# Nanobody mutations against a Salvator merianae pyrin domain

A tryptophan on a helix near the N terminus distinguished the binding site on the target, a pyrin domain-containing protein from Salvator merianae. The binder was a 121-residue nanobody, numbered sequentially rather than by an antibody scheme. All structures were modeled, so every binding effect is a prediction, not a measurement.

Target sequence: MKAPATWLRLCVSMAPLEEKELEKFTRRLRDLPVQQGSERIPGAQLQRATAGETSGLLLCYYGEDYAVQVAEGTLRAAGCALQADWLRQTNSGLQKLGQ

Starting nanobody: QVQLVESGGGLVQAGGSLRLSCAASGFDFSDAVLHWYRQAPGKEREWVAAIILGDGITHYADSVKGRFTISRDNAKNTVYLQMNSLKPEDTAVYYCNVEIFPSSTRFGNYWGQGTQVTVSA

Predicted starting complex, target first:
């Protein structure tokens, strides 16, 4: 399987973040209350993670739909509203609610 | 083995154009995002543009939108950054950077060595 469309979109959305913004993003991500049934991403794996690595961890731990919601919210909380908007717009075809 | 080699930098007058190349090998383009970054002396590295290599979708920083165009030639394993209407503020070392989707055999964030772009007033 080729790289998931969601990983590609997450990676592009986080790439513009400066080092300080990415650090703020990952700190907020580590502190995020996890949804029931989800595991918390270990902080050690997020330390110094690149945009691509962080995107992979989001998908691994949260799955495609929840990873996008978490990433968008965390980007906004970190002050990166433009990137959050990009993620929301590019993810329109990935908005699936469970059946 | 992933290799990234930038070329095409140089000295150009304001208003001029340059085309940078990033020769990229050692990975499947469908698994990757390629970015251009730049770094001026004394400043943090700044993201410039990205292309999703598999489908060609592009994104640009506001500071370069409308002036720079990223494109690809998959047959040559090369990504280009066409830079038009150059300004002195565009002076920097330009880097290509590839992020490859994690798999059991490869995970990667790879950087080229950079190519200098200098825009004189």
């Amino acid at each position: 399987m080729k790289a998931p469309a969601t990983w590609l979109r997450l990676c592009v959305s986080m790439a513009p973040l400066e080092e300080k913004e990415l650090e703020k993003f990952t700190r907020r991500l580590r502190d995020l209350p996890v949804q029931q049934g989800s595991e918390r991403i270990p902080g050690a794996q997020l330390q110094r993670a690149t945009a691509g690595e962080t995107s992979g961890l989001l998908l691994c731990y949260y799955g495609e739909d929840y990873a996008v919601q978490v990433a968008e919210g965390t980007l906004r909380a970190a002050g990166c509203a433009l990137q959050a908007d990009w993620l929301r717009q590019t993810n329109s075809g990935l908005q699936k609610l469970g059946q | 083995q992933v290799q990234l080699v930038e070329s095409g930098g140089g000295l150009v007058q304001a208003g001029g154009s340059l085309r940078l190349s990033c020769a990229a090998s050692g990975f499947d383009f469908s698994d990757a995002v390629l970015h251009w970054y730049r770094q001026a002396p004394g400043k943090e590295r700044e993201w410039v543009a990205a292309i999703i290599l598999g489908d060609g979708i592009t994104h640009y920083a506001d500071s370069v939108k409308g002036r720079f165009t990223i494109s690809r030639d998959n047959a040559k394993n090369t990504v280009y950054l066409q830079m038009n209407s150059l300004k002195p503020e565009d002076t920097a070392v330009y880097y290509c950077n590839v992020e490859i989707f994690p798999s059991s055999t490869r995970f990667g964030n790879y950087w080229g060595q950079g190519t200098q772009v200098t825009v004189s007033a």

Each design added nanobody mutations to the working design, initially the starting sequence, and was compared with it.

## 1. V33F/I52V

Once V33F/I52V was introduced, the predicted interaction weakened sharply. V33 in CDR1 and I52 in CDR2 had both rested against target L8 and V12, with V33 also reaching C11. The variant could not be placed reliably. Phenylalanine may have crowded this hydrophobic helix face, while valine offered less reach.

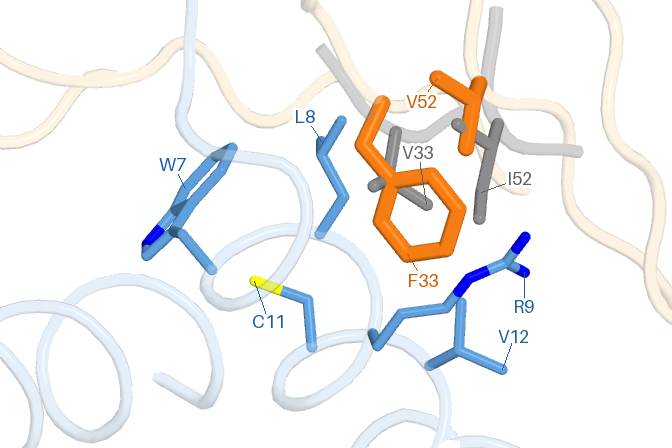
V33F/I52V near target L8, C11 and V12, with old side chains gray, new ones orange and target residues blue. In every panel, a dashed line is a polar contact in that particular model; some don't hold up in repeat predictions, and the text doesn't count them.

## 2. S30R/S104R

Once S30R/S104R was made, the modeled interaction was strengthened, and this became the working design. S30 in CDR1 had hydrogen-bonded to target K2, whereas R30 only grazed A3 and L8. Position 104 in CDR3 made no lasting contact before or after. The backbone of binder T58 gained a hydrogen bond to target W86, but the arginines' own contacts did not explain the improvement.

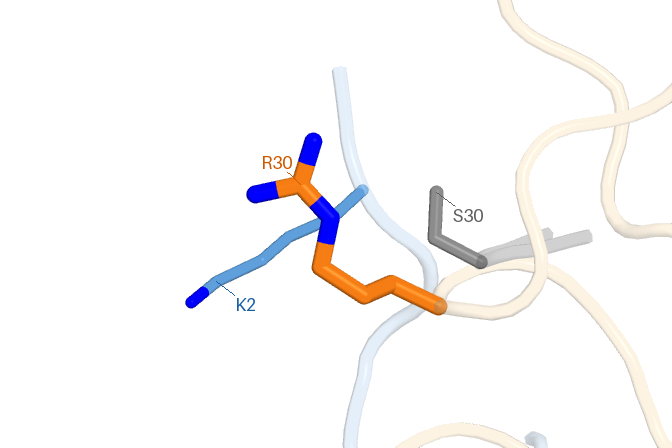
S30R beside target K2.

## 3. I57K/F107H

I57K/F107H greatly destabilized the predicted complex, leaving its geometry uncertain. I57 in CDR2 had brushed target R9, W86 and T90, and F107 in CDR3 had leaned on E53. Lysine may have been repelled by R9, and histidine offered a smaller, more polar ring.

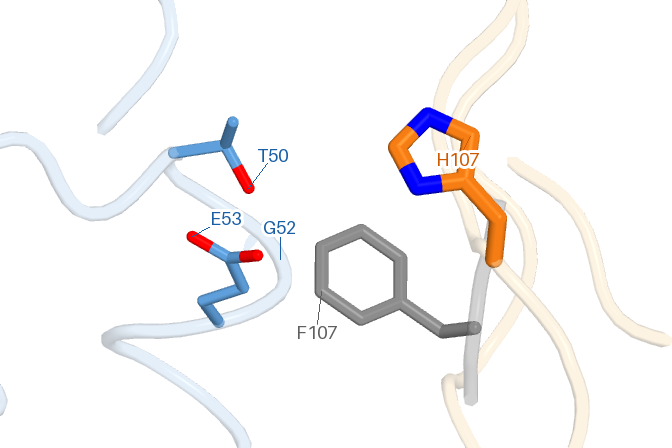
F107H laid onto the earlier pose, near target T50, G52 and E53.

## 4. H59F/F101I

Modeling H59F/F101I suggested much poorer binding, in a different orientation. H59 in CDR2 had contacted target V12 and W86, but F59 met W7, L8 and C11. F101 in CDR3 had covered target A3, P4 and W7, but I101 lay against P16. Both new hydrophobic side chains found partners, yet the original arrangement was lost.

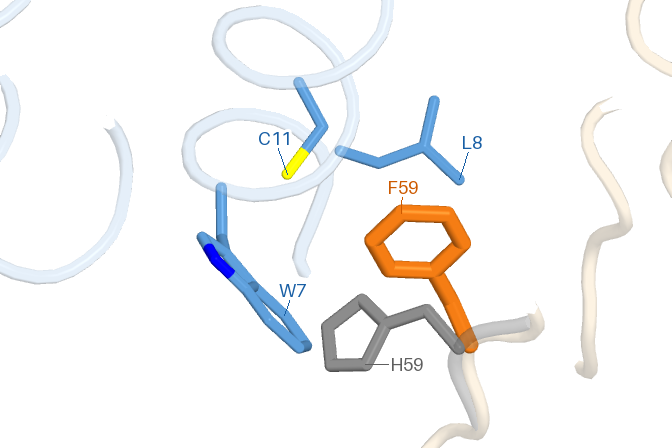
H59F near target W7, L8 and C11, with the old binder laid onto the new pose.

## 5. V33I/E99N

Once V33I/E99N was introduced, predicted binding fell steeply, and no dependable placement emerged. V33 had touched target L8 and V12. E99 in CDR3 had contacted target C11 and A51 and hydrogen-bonded to T50 and the G52 backbone. Either added bulk at 33 or a shorter, uncharged side chain at 99 could have been responsible.

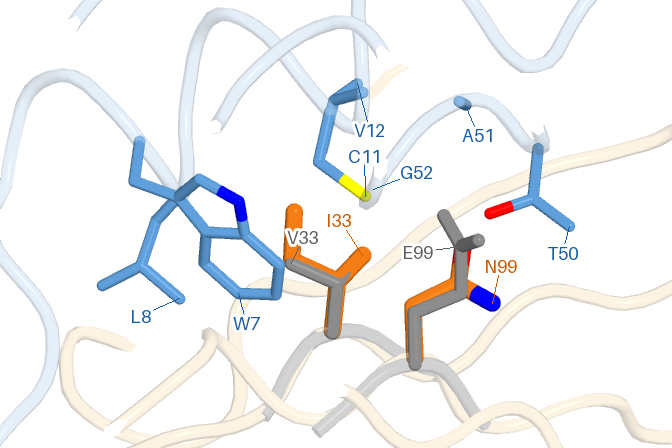
V33I/E99N laid onto the earlier pose, near target L8, C11, V12, T50 and G52.

## 6. D31H/F107L

Once D31H/F107L was made, the modeled interaction was severely undermined. D31 in CDR1 had hydrogen-bonded to the target A3 backbone, and F107 had rested on E53. The variant had no trustworthy pose, so the effects of a bulkier residue at 31 and a lost ring at 107 remained unresolved.

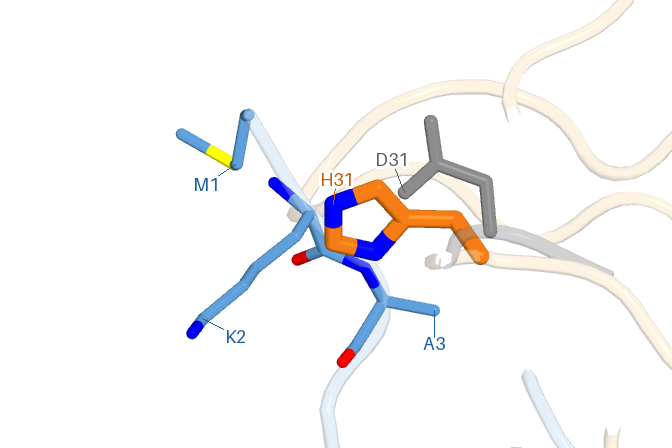
D31H laid onto the earlier pose, near target M1, K2 and A3.

## 7. V33A/E99D

V33A/E99D stabilized the predicted complex and was carried forward. A33 touched target L8 and V12 more lightly than valine had. D99 gave up glutamate's hydrogen bonds to target T50 and G52 and sat against W7 and C11. Binder H35, W47 and P102 gained contacts with target V12, W86 and W7, respectively, although the D31 and T58 hydrogen bonds disappeared. Shortening both side chains may have let their neighbors settle closer to the helix.

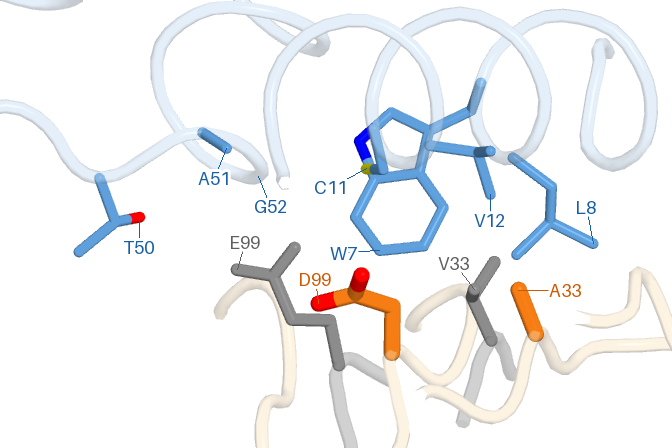
V33A/E99D near target W7, L8, C11, V12, T50 and G52.

## 8. A50M/F101I

Modeling A50M/F101I suggested far weaker binding, without a reliable pose. Binder A50 in CDR2 had fitted against target V12, where methionine may have lacked room. Isoleucine also removed the flat ring that had spanned target A3, P4 and W7.

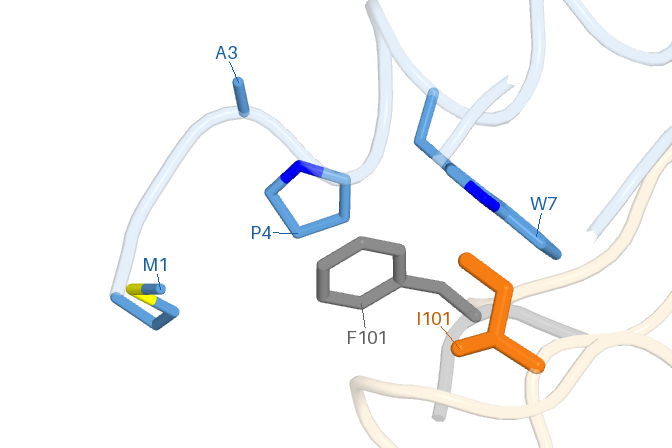
F101I near target A3, P4 and W7.

## 9. A33V/F101M

Once A33V/F101M was introduced, the predicted interaction persisted at about the same strength, and the working design was retained. V33 restored fuller contact with target L8 and V12, while M101 kept A3, P4 and W7 and added M1. The pose shifted: binder D31 regained its hydrogen bond to A3, but H35, W47 and D99 lost their contacts with target V12, W86 and W7, respectively. Long, flexible methionine appeared able to cover the same patch as phenylalanine.

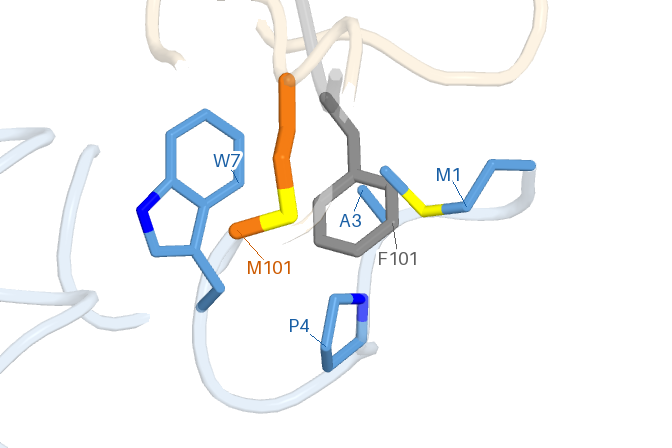
F101M near target M1, A3, P4 and W7.

## 10. D99W/F101I

Once D99W/F101I was made, the computed interaction was heavily undermined. W99 lay against target T50 and G52 instead of W7 and C11, suggesting that the large ring did not fit aspartate's place. I101 kept target P4 and W7 but lost A3, consistent with its shorter reach.

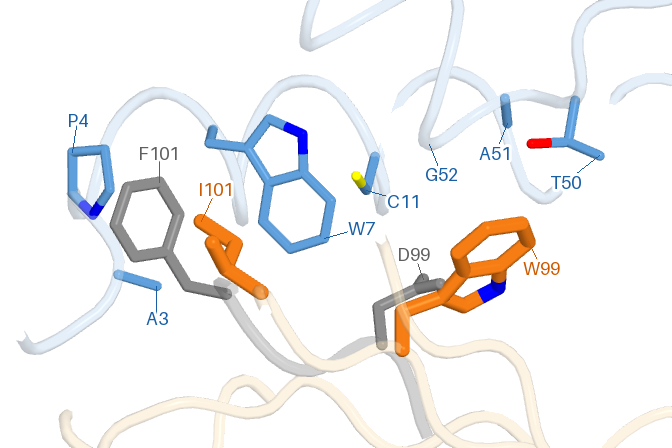
D99W/F101I near target A3, P4, W7, C11, T50 and G52.

## 11. F107M/G108R

F107M/G108R destabilized the modeled complex and shifted the pose. M107 retained phenylalanine's contacts with target W7 and G52 but lost E53. R108 in CDR3, like the glycine before it, had no steady partner. Binder F101 gained target L8, while D99 and P102 left W7. Losing either the ring or glycine's flexibility may have reseated the loop.

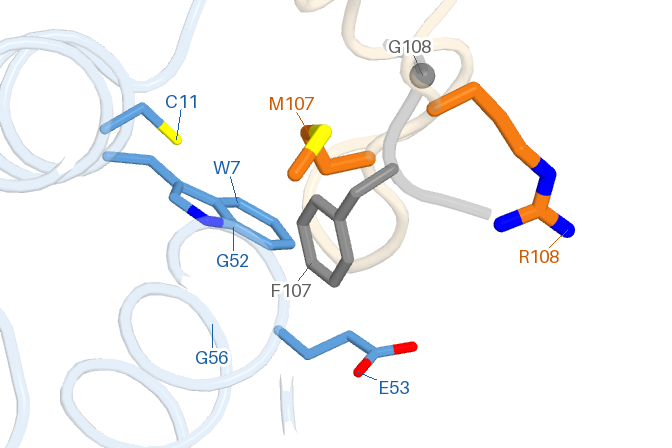
F107M/G108R near target W7, G52 and E53.

## 12. A33L/G108V

Modeling A33L/G108V suggested much poorer binding, and the variant's position was uncertain. A33 had only skimmed target L8 and V12, yet that light contact did not necessarily leave room for leucine. G108 had made no stable contact, but branched valine could have restricted the CDR3 backbone.

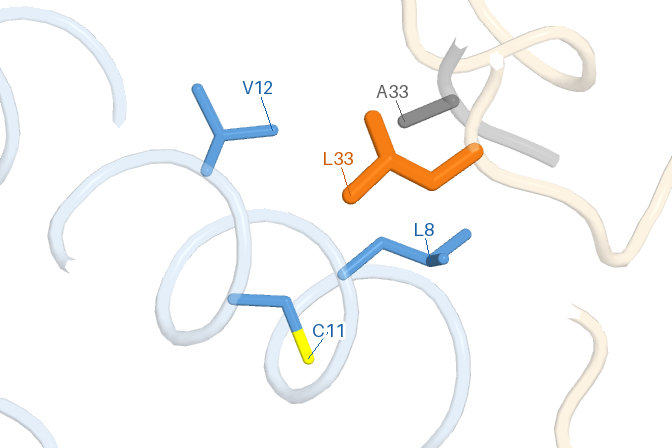
A33L near target L8, C11 and V12.

## 13. A32R/A33I

Once A32R/A33I was introduced, the predicted interaction weakened drastically, with no credible pose. Both CDR1 alanines had lain lightly against target L8, and A33 also against V12. Larger residues may have crowded the helix, and arginine brought positive charge toward the region of target R9.

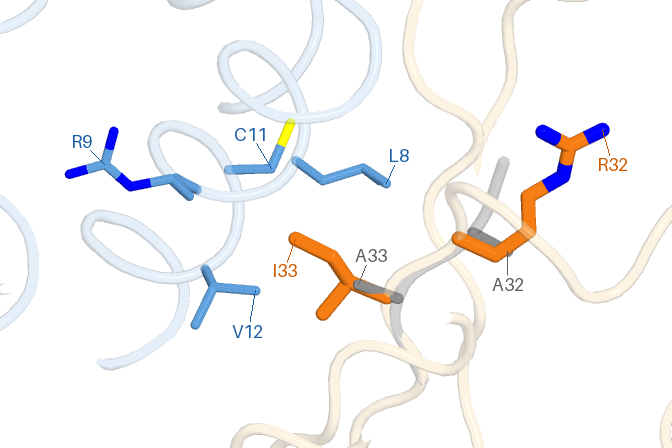
A32R/A33I laid onto the earlier pose, near target L8, R9 and V12.

## 14. F101Y/G108W

Once F101Y/G108W was made, the modeled interaction was undermined. Y101 kept target A3, P4 and W7 and added M1, while W108 found no consistent partner. Binder D31 gained contacts with target K2 and A3, including a hydrogen bond, but P102 lost W7. The contacts did not readily explain the decline, which could have come from the added hydroxyl or the replaced glycine.

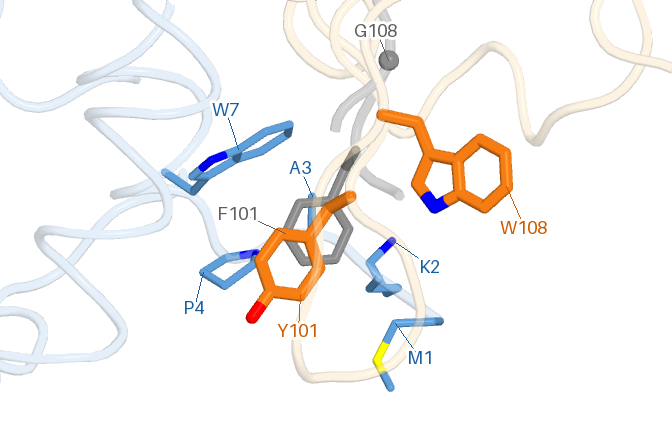
F101Y/G108W with target M1, K2, A3, P4 and W7.

## 15. D31N/P102L

D31N/P102L stabilized the predicted complex and became the working design. D31 had only brushed target P4 and L8, whereas N31 lay against K2 and A3 and hydrogen-bonded to the M1 and A3 backbone. An amide can donate as well as accept hydrogen bonds, which may suit this exposed stretch of chain. In CDR3, L102 traded proline's contact with target W7 for a slight touch on M1. Binder H35 reached target A15, F101 reached K2, and T58 recovered its bond to W86, while W47 left W86 and D99 left W7. Neither mutation could be credited alone.

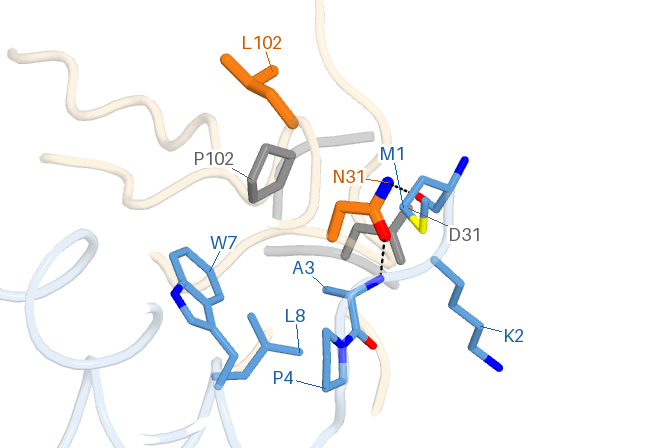
D31N/P102L near target M1, K2, A3 and W7.

## 16. I100L/F101V

Modeling I100L/F101V suggested poorer binding. Position 100 in CDR3 grazed target W7 with either side chain. V101 kept target P4 and W7 and gained L8 but lost M1, K2 and A3. Binder D99 regained W7, while N31 lost its hydrogen bonds to the target N terminus. Valine was probably too short to support that end of the interface.

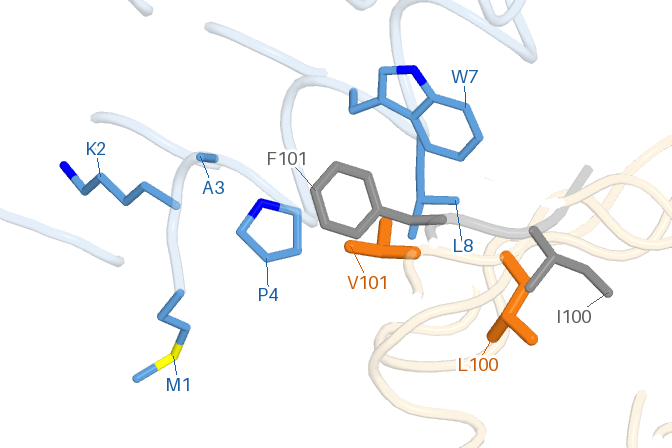
I100L/F101V near target M1, K2, A3, P4, W7 and L8.

## The final design

Design 15 was the best overall, combining S30R/S104R, V33A/E99D and D31N/P102L. It was predicted to bind far better than the starting nanobody, with a confidently modeled interface.

Final nanobody: QVQLVESGGGLVQAGGSLRLSCAASGFDFRNAALHWYRQAPGKEREWVAAIILGDGITHYADSVKGRFTISRDNAKNTVYLQMNSLKPEDTAVYYCNVDIFLSRTRFGNYWGQGTQVTVSA

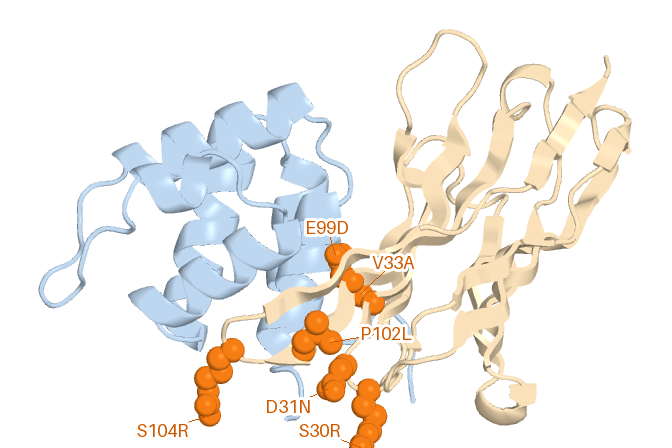
The final complex, with the target pale blue, the binder pale orange and side chains differing from the start as orange spheres.

## What the predictions favored

The predictions favored aromatic side chains flanking target W7: binder F101 extending to the N terminus, and F107 extending to G52, E53 and G56. Methionine appeared tolerable at 101. Binder H35, A50, I52 and H59 gathered around target V12, W47 covered A15 and P16, and I57 and H59 met W86. Polar anchors came from binder N31 and Y37 to the target backbone, the T58 backbone to W86, and a salt bridge from D55 to target R9. Binder E44 remained near the like-charged target E18, a possible liability left untested.

Small residues at binder positions 32, 33 and 50, a short acidic residue at 99 and glycine at 108 were favored. The changes to avoid were anything larger than valine at 33, isoleucine or valine at 101, and replacement of F107 or G108. Because every mutation was tested with a partner, these preferences remained inferences.